The binder covers a mostly helical surface of a DUF1311 domain-containing protein from Marimonas. This surface combines small and hydrophobic side chains with charged ones, and it runs into a short acidic tail. The binder is a nanobody, numbered sequentially along its chain rather than by an antibody scheme. All structures and binding effects here are computed predictions, not measurements.

Target sequence: MTVKRVLTATVFCLGQATVPVLAGVDLTAAETCMAQQIASGQNPALCLDTAHADCLLSPADAPAVATLCFTEARKAWDAGIAAEMARIRDNAPEKIAAIAAIEVKYDLLTGLTQCDRMEELAKVASEEPADSIQRQKARCTASSAGLAYLRLRYRGSDIE

Starting nanobody: DVQLQASGGGSVQAGGSLRLSCVASQNINNFLSMGWYRQVPGSQRERVALIKYGRTKIAGSVEGRFTISRDNAKNSIYLQMNNLKPEDSAVYYCRAFGSNTYWGQGTQVTVSS

A model of the two together, with the target as the first chain:
């Protein structure tokens, strides 16, 4: 990663004003949405489309753009999971942290398995182009990681 | 930035009651949980009660005597403390948990024999 020393790569210096979506997801806004949905008896899974709004607005005729957007969102959700697991390990008894780790692992695995099933079915049963199928899968995996993150945050709200 | 203002402490005889209030500077539905903690000088702060949507938890040492509640319209949580005992004397703090952890400044409860 020497990129830093020079090339400036780049041009990243400008656009700013809160380059808001380069990390892909505003984790604070997603958590606040979940808290409000739970408070009103609603489904917090609705918060995932809100968190992915920029990805969902990508042009339909350029699915690869949306795929990249969802891939970055997935990375942000994964980083959120890692950060919350670190917080739990630092602040809860070892057994409680182990339970949380098992729960988030299987929440994620279950969602990712369904994304694989949906991809296989689309390849066999639909006429969708391959890049559209990949977009649908990228959205599915980002949403699965997002839901796993939000559930982990809610379970962890008893700690500390 | 979030501010929590705790109030309602004071002195009371054993067997008496007090109600603590904690008012937040923003909508308490933005937090994943809220709670009451207490601390006697020289000891670690301990959780007395927790409230999050769908459930509450009360510490075993005060179960049956203390109740936590919330009022969304007033952005507040409360701790109703009944049948107070001298060992309940402490500084009581409210806490809100969400993207960050926020603490109130505390309110003193003193229970005399």
């Amino acid at each position: 990663m020497t990129v830093k020393r020079v090339l400036t790569a780049t041009v990243f210096c400008l656009g700013q004003a809160t380059v808001p979506v380069l990390a892909g997801v505003d984790l604070t806004a997603a958590e606040t949405c979940m808290a409000q949905q739970i408070a009103s008896g609603q489904n917090p899974a609705l918060c995932l489309d809100t968190a992915h709004a920029d990805c969902l607005l990508s042009p339909a005729d350029a699915p690869a753009v949306a795929t990249l957007c969802f891939t970055e969102a997935r990375k942000a959700w994964d980083a959120g999971i890692a950060a919350e697991m670190a917080r739990i390990r630092d602040n809860a008894p070892e057994k409680i942290a182990a339970i949380a780790a098992i729960e988030v692992k299987y929440d994620l695995l279950t969602g990712l398995t369904q994304c694989d099933r949906m991809e296989e079915l689309a390849k066999v049963a639909s006429e969708e182009p391959a890049d559209s199928i990949q977009r649908q899968k990228a959205r599915c995996t980002a949403s699965s990681a997002g839901l796993a993150y939000l559930r982990l945050r809610y379970r962890g709200s008893d700690i500390e | 930035d979030v501010q929590l203002q705790a109030s309602g402490g004071g002195s009371v005889q054993a067997g008496g009651s007090l109600r603590l209030s904690c008012v937040a500077s923003q909508n308490i539905n933005n937090f994943l949980s809220m709670g009451w903690y207490r601390q006697v000088p020289g000891s670690q702060r301990e959780r007395v009660a927790l409230i999050k949507y769908g459930r509450t938890k009360i510490a075993g040492s005060v179960e049956g005597r203390f109740t936590i509640s919330r009022d969304n319209a007033k952005n507040s949580i409360y701790l109703q403390m009944n049948n107070l005992k001298p060992e309940d004397s402490a500084v009581y703090y409210c806490r809100a948990f969400g993207s960050n952890t926020y603490w109130g400044q505390g309110t003193q409860v003193t229970v005399s024999s």

Every substitution is in the binder, and each variant is built on and compared with the best design so far.

## Positions 33 and 98

Problem: What does S33I/G98L, in CDR1 and CDR3, do to binding?

Solution: Predicted binding is greatly reduced, and no reliable complex emerges. In the starting design, Ser33 hydrogen-bonds to the backbone of target Ser157, and the backbone of Gly98 bonds to target Arg153. Larger side chains may crowd these close approaches, though neither substitution is tested alone.

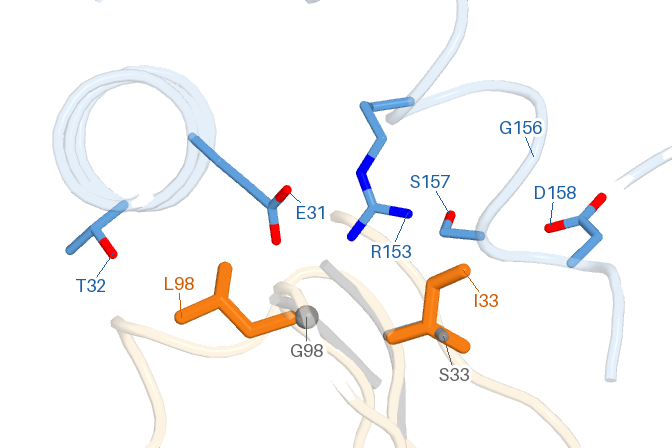
S33I/G98L laid onto the earlier pose near target Arg153 and Ser157, with old side chains gray, new ones orange and target residues blue. In every panel, a dashed line is a polar contact in that particular model; only those that persist from model to model count as bonds in the text.

## Position 50

Problem: How does L50R, in CDR2, fare?

Solution: It is expected to reduce affinity. Leu50 rests against target Asp158, and arginine makes a salt bridge there instead. However, binder Ser33 no longer packs against target Ser157, and binder Arg95 loses its bond to the backbone of target Ile159. The new charge pair apparently does not repay the disturbance around it.

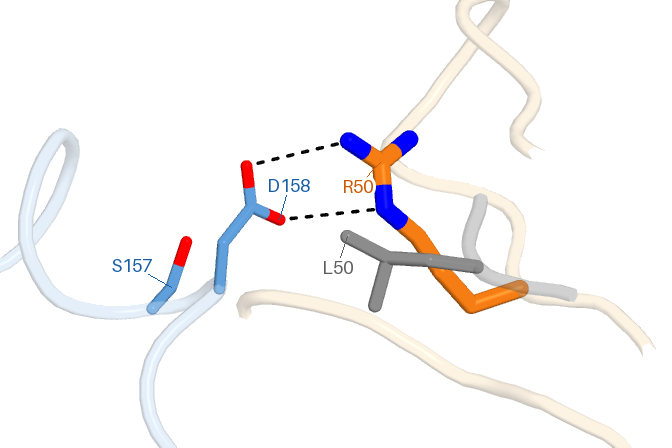
L50R beside target Ser157 and Asp158.

## Positions 33 and 97

Problem: What follows from S33D/F97G, in CDR1 and CDR3?

Solution: The pair is predicted to be deleterious. Asp33 still hydrogen-bonds to target Ser157, but brings a negative charge against target Asp158. Gly97 gives up the phenyl ring's contacts with target Arg87, Arg153 and Ser157. Either change could outweigh the salt bridges that binder Arg47 and Arg95 gain with the acidic tail.

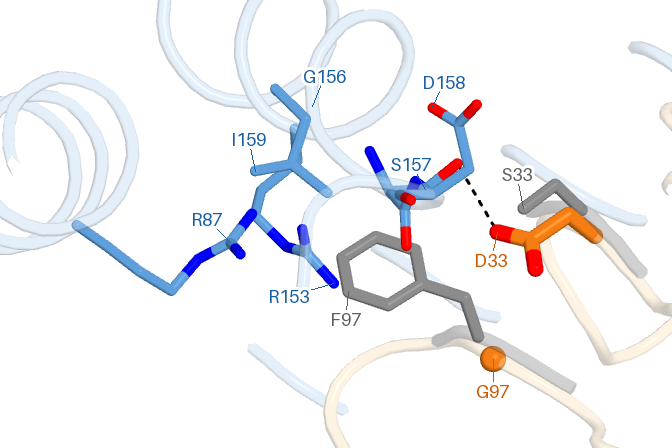
S33D/F97G with target Arg87, Arg153, Ser157 and Asp158.

## Positions 31 and 32

Problem: Both substitutions in F31I/L32M keep CDR1 hydrophobic. What is their effect?

Solution: They are expected to hurt badly, and the model finds no dependable pose. Phe31 only grazes target Ala35, whereas Leu32 nestles among target Glu31, Arg153 and Ser157. Methionine may fit that space poorly, or Phe31 may support the loop's shape.

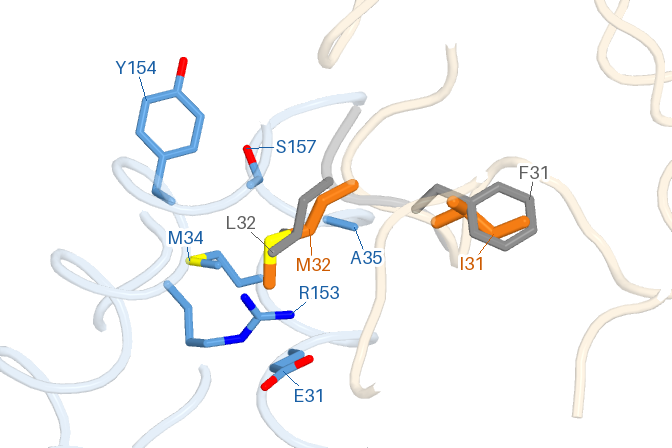
F31I/L32M near target Glu31, Ala35, Arg153 and Ser157.

## Positions 53 and 99

Problem: What does Y53F/S99Q, in CDR2 and CDR3, change?

Solution: Predicted binding is improved, and this becomes the best design so far. Tyr53 contacts target Ile38 and Ala39; without the hydroxyl, Phe53 also reaches target Ala35 and Tyr154, a largely nonpolar patch. Gln99 keeps serine's backbone bond to target Glu31, and its longer side chain adds hydrogen bonds to target Glu31 and Tyr149. Both changes could contribute.

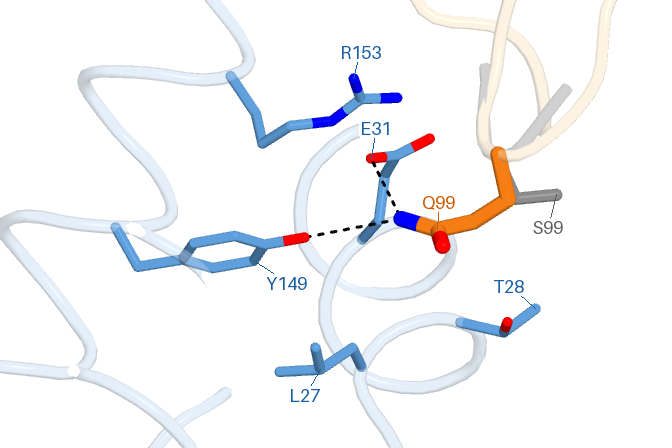
S99Q with target Thr28, Glu31 and Tyr149.

## Positions 32 and 53

Problem: L32Y/F53G enlarges a CDR1 side chain and removes one in CDR2. What happens?

Solution: A large loss of affinity is predicted, with no trustworthy pose. Tyrosine may be too bulky for leucine's place between target Glu31, Arg153 and Ser157, while glycine removes the ring that covers target Ile38 and its neighbours.

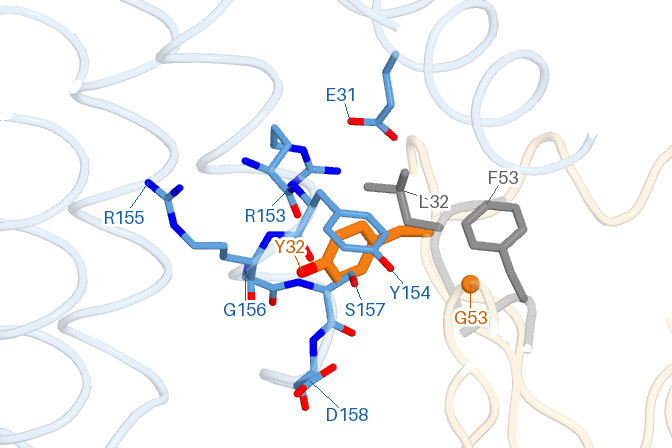
L32Y/F53G laid onto the earlier pose near target Glu31, Arg153, Tyr154 and Ser157.

## Positions 50 and 97

Problem: What is the effect of L50N/F97D, in CDR2 and CDR3?

Solution: It is predicted to be strongly deleterious, and the binder is no longer placed reliably. Aspartate might seem a natural partner for target Arg87 and Arg153, but it lacks the broad face that Phe97 lays against them. Asparagine also replaces the leucine on target Asp158, so the cause is not isolated.

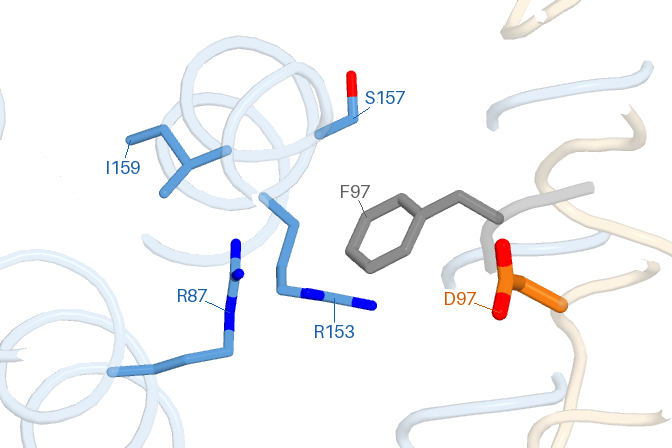
F97D near target Arg87, Arg153 and Ser157.

## Positions 53 and 99 again

Problem: Where does F53G/Q99S leave the design?

Solution: Predicted binding is essentially unchanged, and the variant is not kept. Gly53 only brushes target Ile38 and Tyr154, and Ser99 retains the backbone bond to target Glu31 but loses glutamine's side-chain bonds. Perhaps in compensation, binder Leu32 reaches target Ala35 and binder Arg95 regains its bond to target Ile159. Since glycine is tolerated here, L32Y looks the likelier cause of the loss with L32Y/F53G.

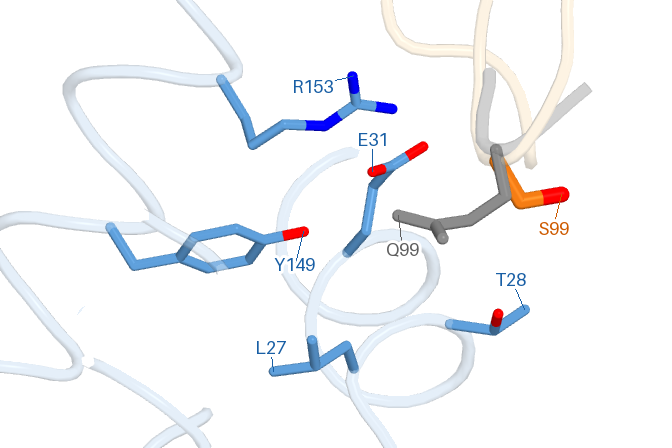
Q99S with target Thr28, Glu31 and Tyr149.

## Positions 52 and 99

Problem: K52V/Q99F puts hydrophobic residues into CDR2 and CDR3. How does it fare?

Solution: It is expected to reduce affinity sharply, and no convincing complex forms. Lys52 hydrogen-bonds to target Ser157 and the backbone of target Tyr154, and pairs with target Asp158. Gln99 bonds to target Glu31 and Tyr149. Neither new side chain can make such polar contacts.

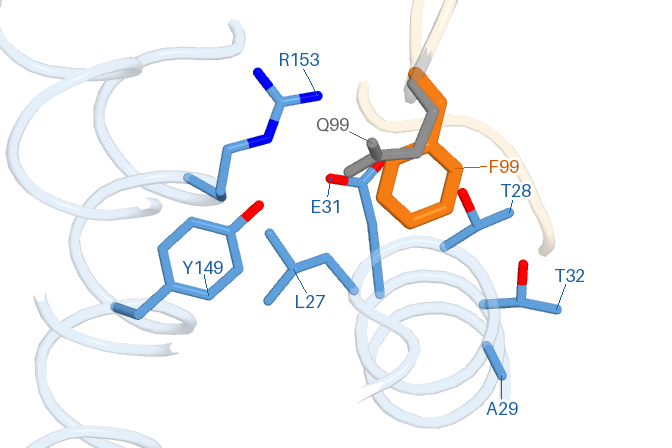
Q99F laid onto the earlier pose near target Thr28, Glu31 and Tyr149.

## Position 97

Problem: What does F97N do on its own in CDR3?

Solution: Predicted binding is greatly reduced, leaving the pose uncertain. Asparagine can form hydrogen bonds, but it probably cannot fill the space that Phe97 occupies against target Arg87, Arg153 and Ser157. Together with the glycine and aspartate variants, this suggests that the site needs a ring.

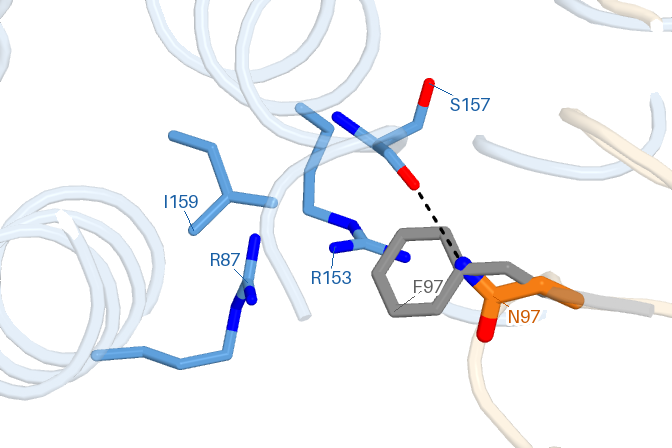
F97N near target Arg87, Arg153 and Ser157.

## Positions 55 and 97

Problem: What comes of R55V/F97W, in CDR2 and CDR3?

Solution: The pair is expected to hurt considerably. Trp97 keeps phenylalanine's contacts and adds target Gly156, while Val55 loses arginine's light touch on target Tyr154. Binder Lys52 also loses its salt bridge to target Asp158. The bigger ring may shift the binder, but the contacts do not clearly explain so large a loss.

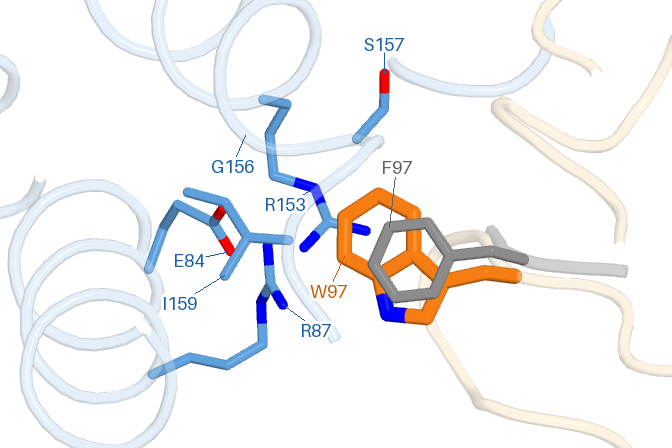
F97W with target Arg87, Arg153, Gly156 and Ser157.

## Position 53

Problem: How does F53V alone affect binding?

Solution: It is expected to enhance affinity, and it is carried forward. Valine keeps contact with target Ile38 and Ala39, though in this model it lets go of target Ala35 and Tyr154. Nearby, binder Arg55 gains a salt bridge to target Asp158, while binder Lys52 stops packing against that residue. A compact hydrophobic side chain may cover the patch well enough while letting CDR2 settle better.

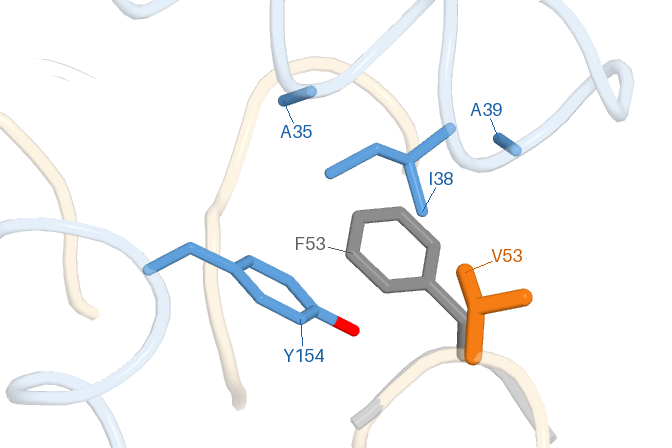
F53V with target Ala35, Ile38, Ala39 and Tyr154.

## Position 52

Problem: What does K52V do without an accompanying substitution?

Solution: It is predicted to be severely deleterious, with no reliable placement of the binder. Valine has neither the reach nor the amino group for lysine's bonds to target Tyr154, Ser157 and Asp158. This substitution could therefore account for the K52V/Q99F result, which leaves the effect of Q99F unknown.

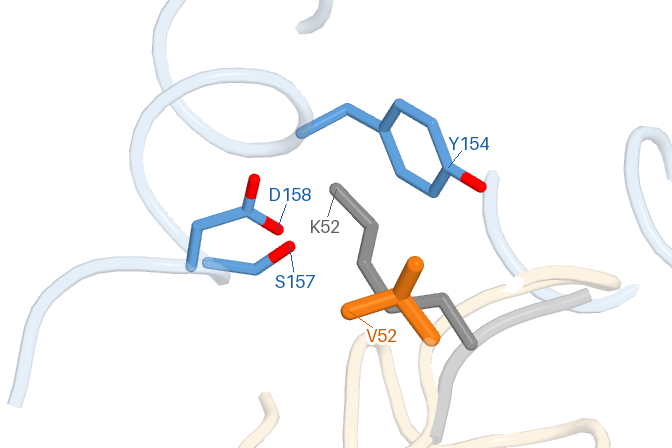
K52V laid onto the earlier pose near target Tyr154, Ser157 and Asp158.

## Position 32

Problem: What is the consequence of L32S in CDR1?

Solution: Predicted binding falls steeply, and the model cannot settle on a pose. Leu32 now touches target Glu31, Arg153, Tyr154 and Ser157, bridging two helices, and serine probably leaves a gap there. Variants with methionine or tyrosine also fare poorly, albeit with second substitutions, so leucine's shape seems to matter as well as its hydrophobicity.

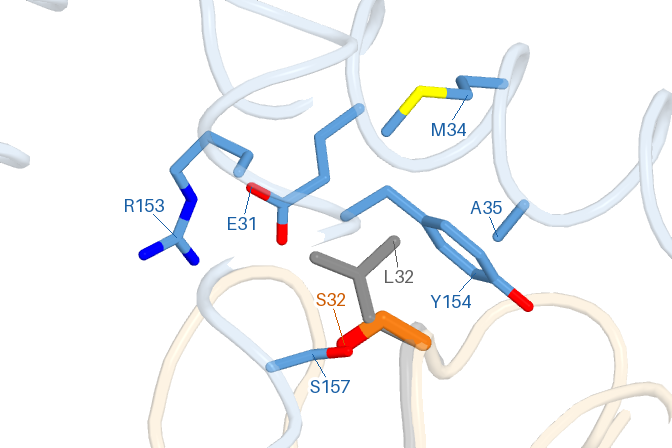
L32S near target Glu31, Arg153, Tyr154 and Ser157.

## Positions 55 and 97 again

Problem: What does R55D/F97Y do to the design?

Solution: It is predicted to be beneficial and becomes the best design so far. Tyr97 keeps a ring against target Arg153 and Ser157 and adds hydrogen bonds to target Arg87 and Arg153. Asp55 makes no lasting contact, and binder positions 52, 55 and 57 all lose their salt bridges to target Asp158. Binder Lys52 trades its bond to target Ser157 for one to the backbone of target Arg155, and framework Tyr37 bonds to target Glu160. Tyrosine is a plausible source of the gain, but it is not tested alone.

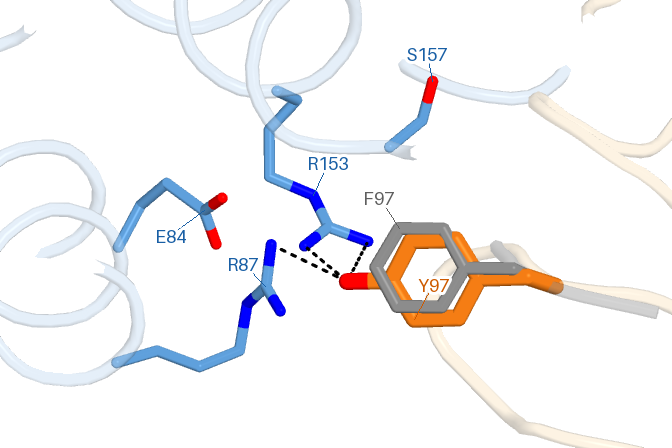
F97Y with target Arg87, Arg153 and Ser157.

## Positions 30 and 54

Problem: How does N30Y/G54V, in CDR1 and CDR2, fare?

Solution: It is expected to reduce affinity substantially. Tyr30 lies against target Thr32 and Gln36 but loses asparagine's hydrogen bond to Gln36. Val54 presses on target Ile38, which glycine only skims. Binder Lys57 regains its salt bridge, but binder Asn29 loses its hold on target Gln36 and Ala39, and Lys52 its bond to target Arg155. The added bulk may displace both loops.

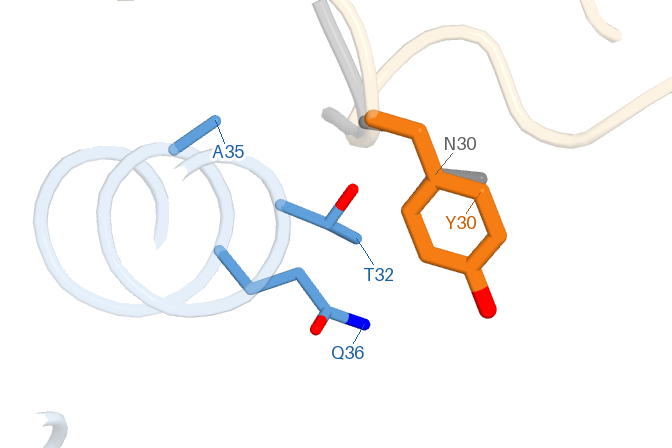
N30Y with target Thr32, Ala35 and Gln36.

## What the target asks of a binder

The best design overall carries Y53V/R55D/F97Y/S99Q. Its predicted binding is greatly improved over the start, and its interface is modelled with confidence.

Final nanobody: DVQLQASGGGSVQAGGSLRLSCVASQNINNFLSMGWYRQVPGSQRERVALIKVGDTKIAGSVEGRFTISRDNAKNSIYLQMNNLKPEDSAVYYCRAYGQNTYWGQGTQVTVSS

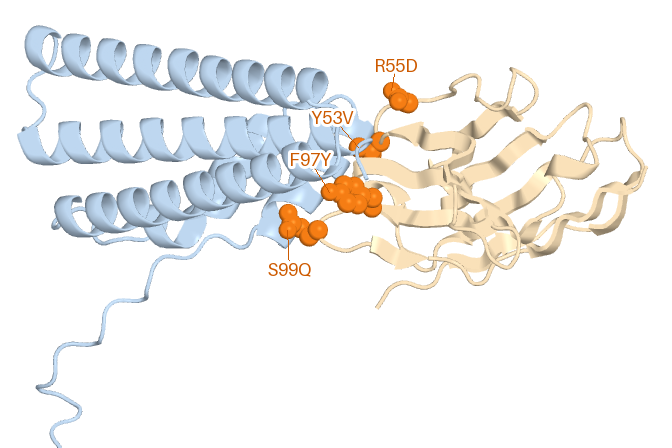
The whole final complex, with the target pale blue, the binder pale orange and side chains that differ from the start as orange spheres.

The predictions favor three anchors on the binder. Leucine at 32 fits between target Glu31 and the helix bearing Arg153 and Tyr154. Lysine at 52 reaches the target backbone at Tyr154 and Arg155, bonds that may matter more than its salt bridge. At 97, a phenylalanine or tyrosine ring faces target Arg87 and Arg153, with tyrosine in the best design.

Around these, the predictions favor valine at 53 on target Ile38 and Ala39. Glutamine at 99 suits target Glu31 and Tyr149, though its separate benefit is unproven. Asn30, Ser33, Leu50, Gly54 and Gly98 are best retained on present evidence, most of it from paired substitutions.

The changes to avoid are shrinking the anchors, adding bulk where the loops approach the target closely, and chasing charge pairs with target Asp158 at the expense of fit.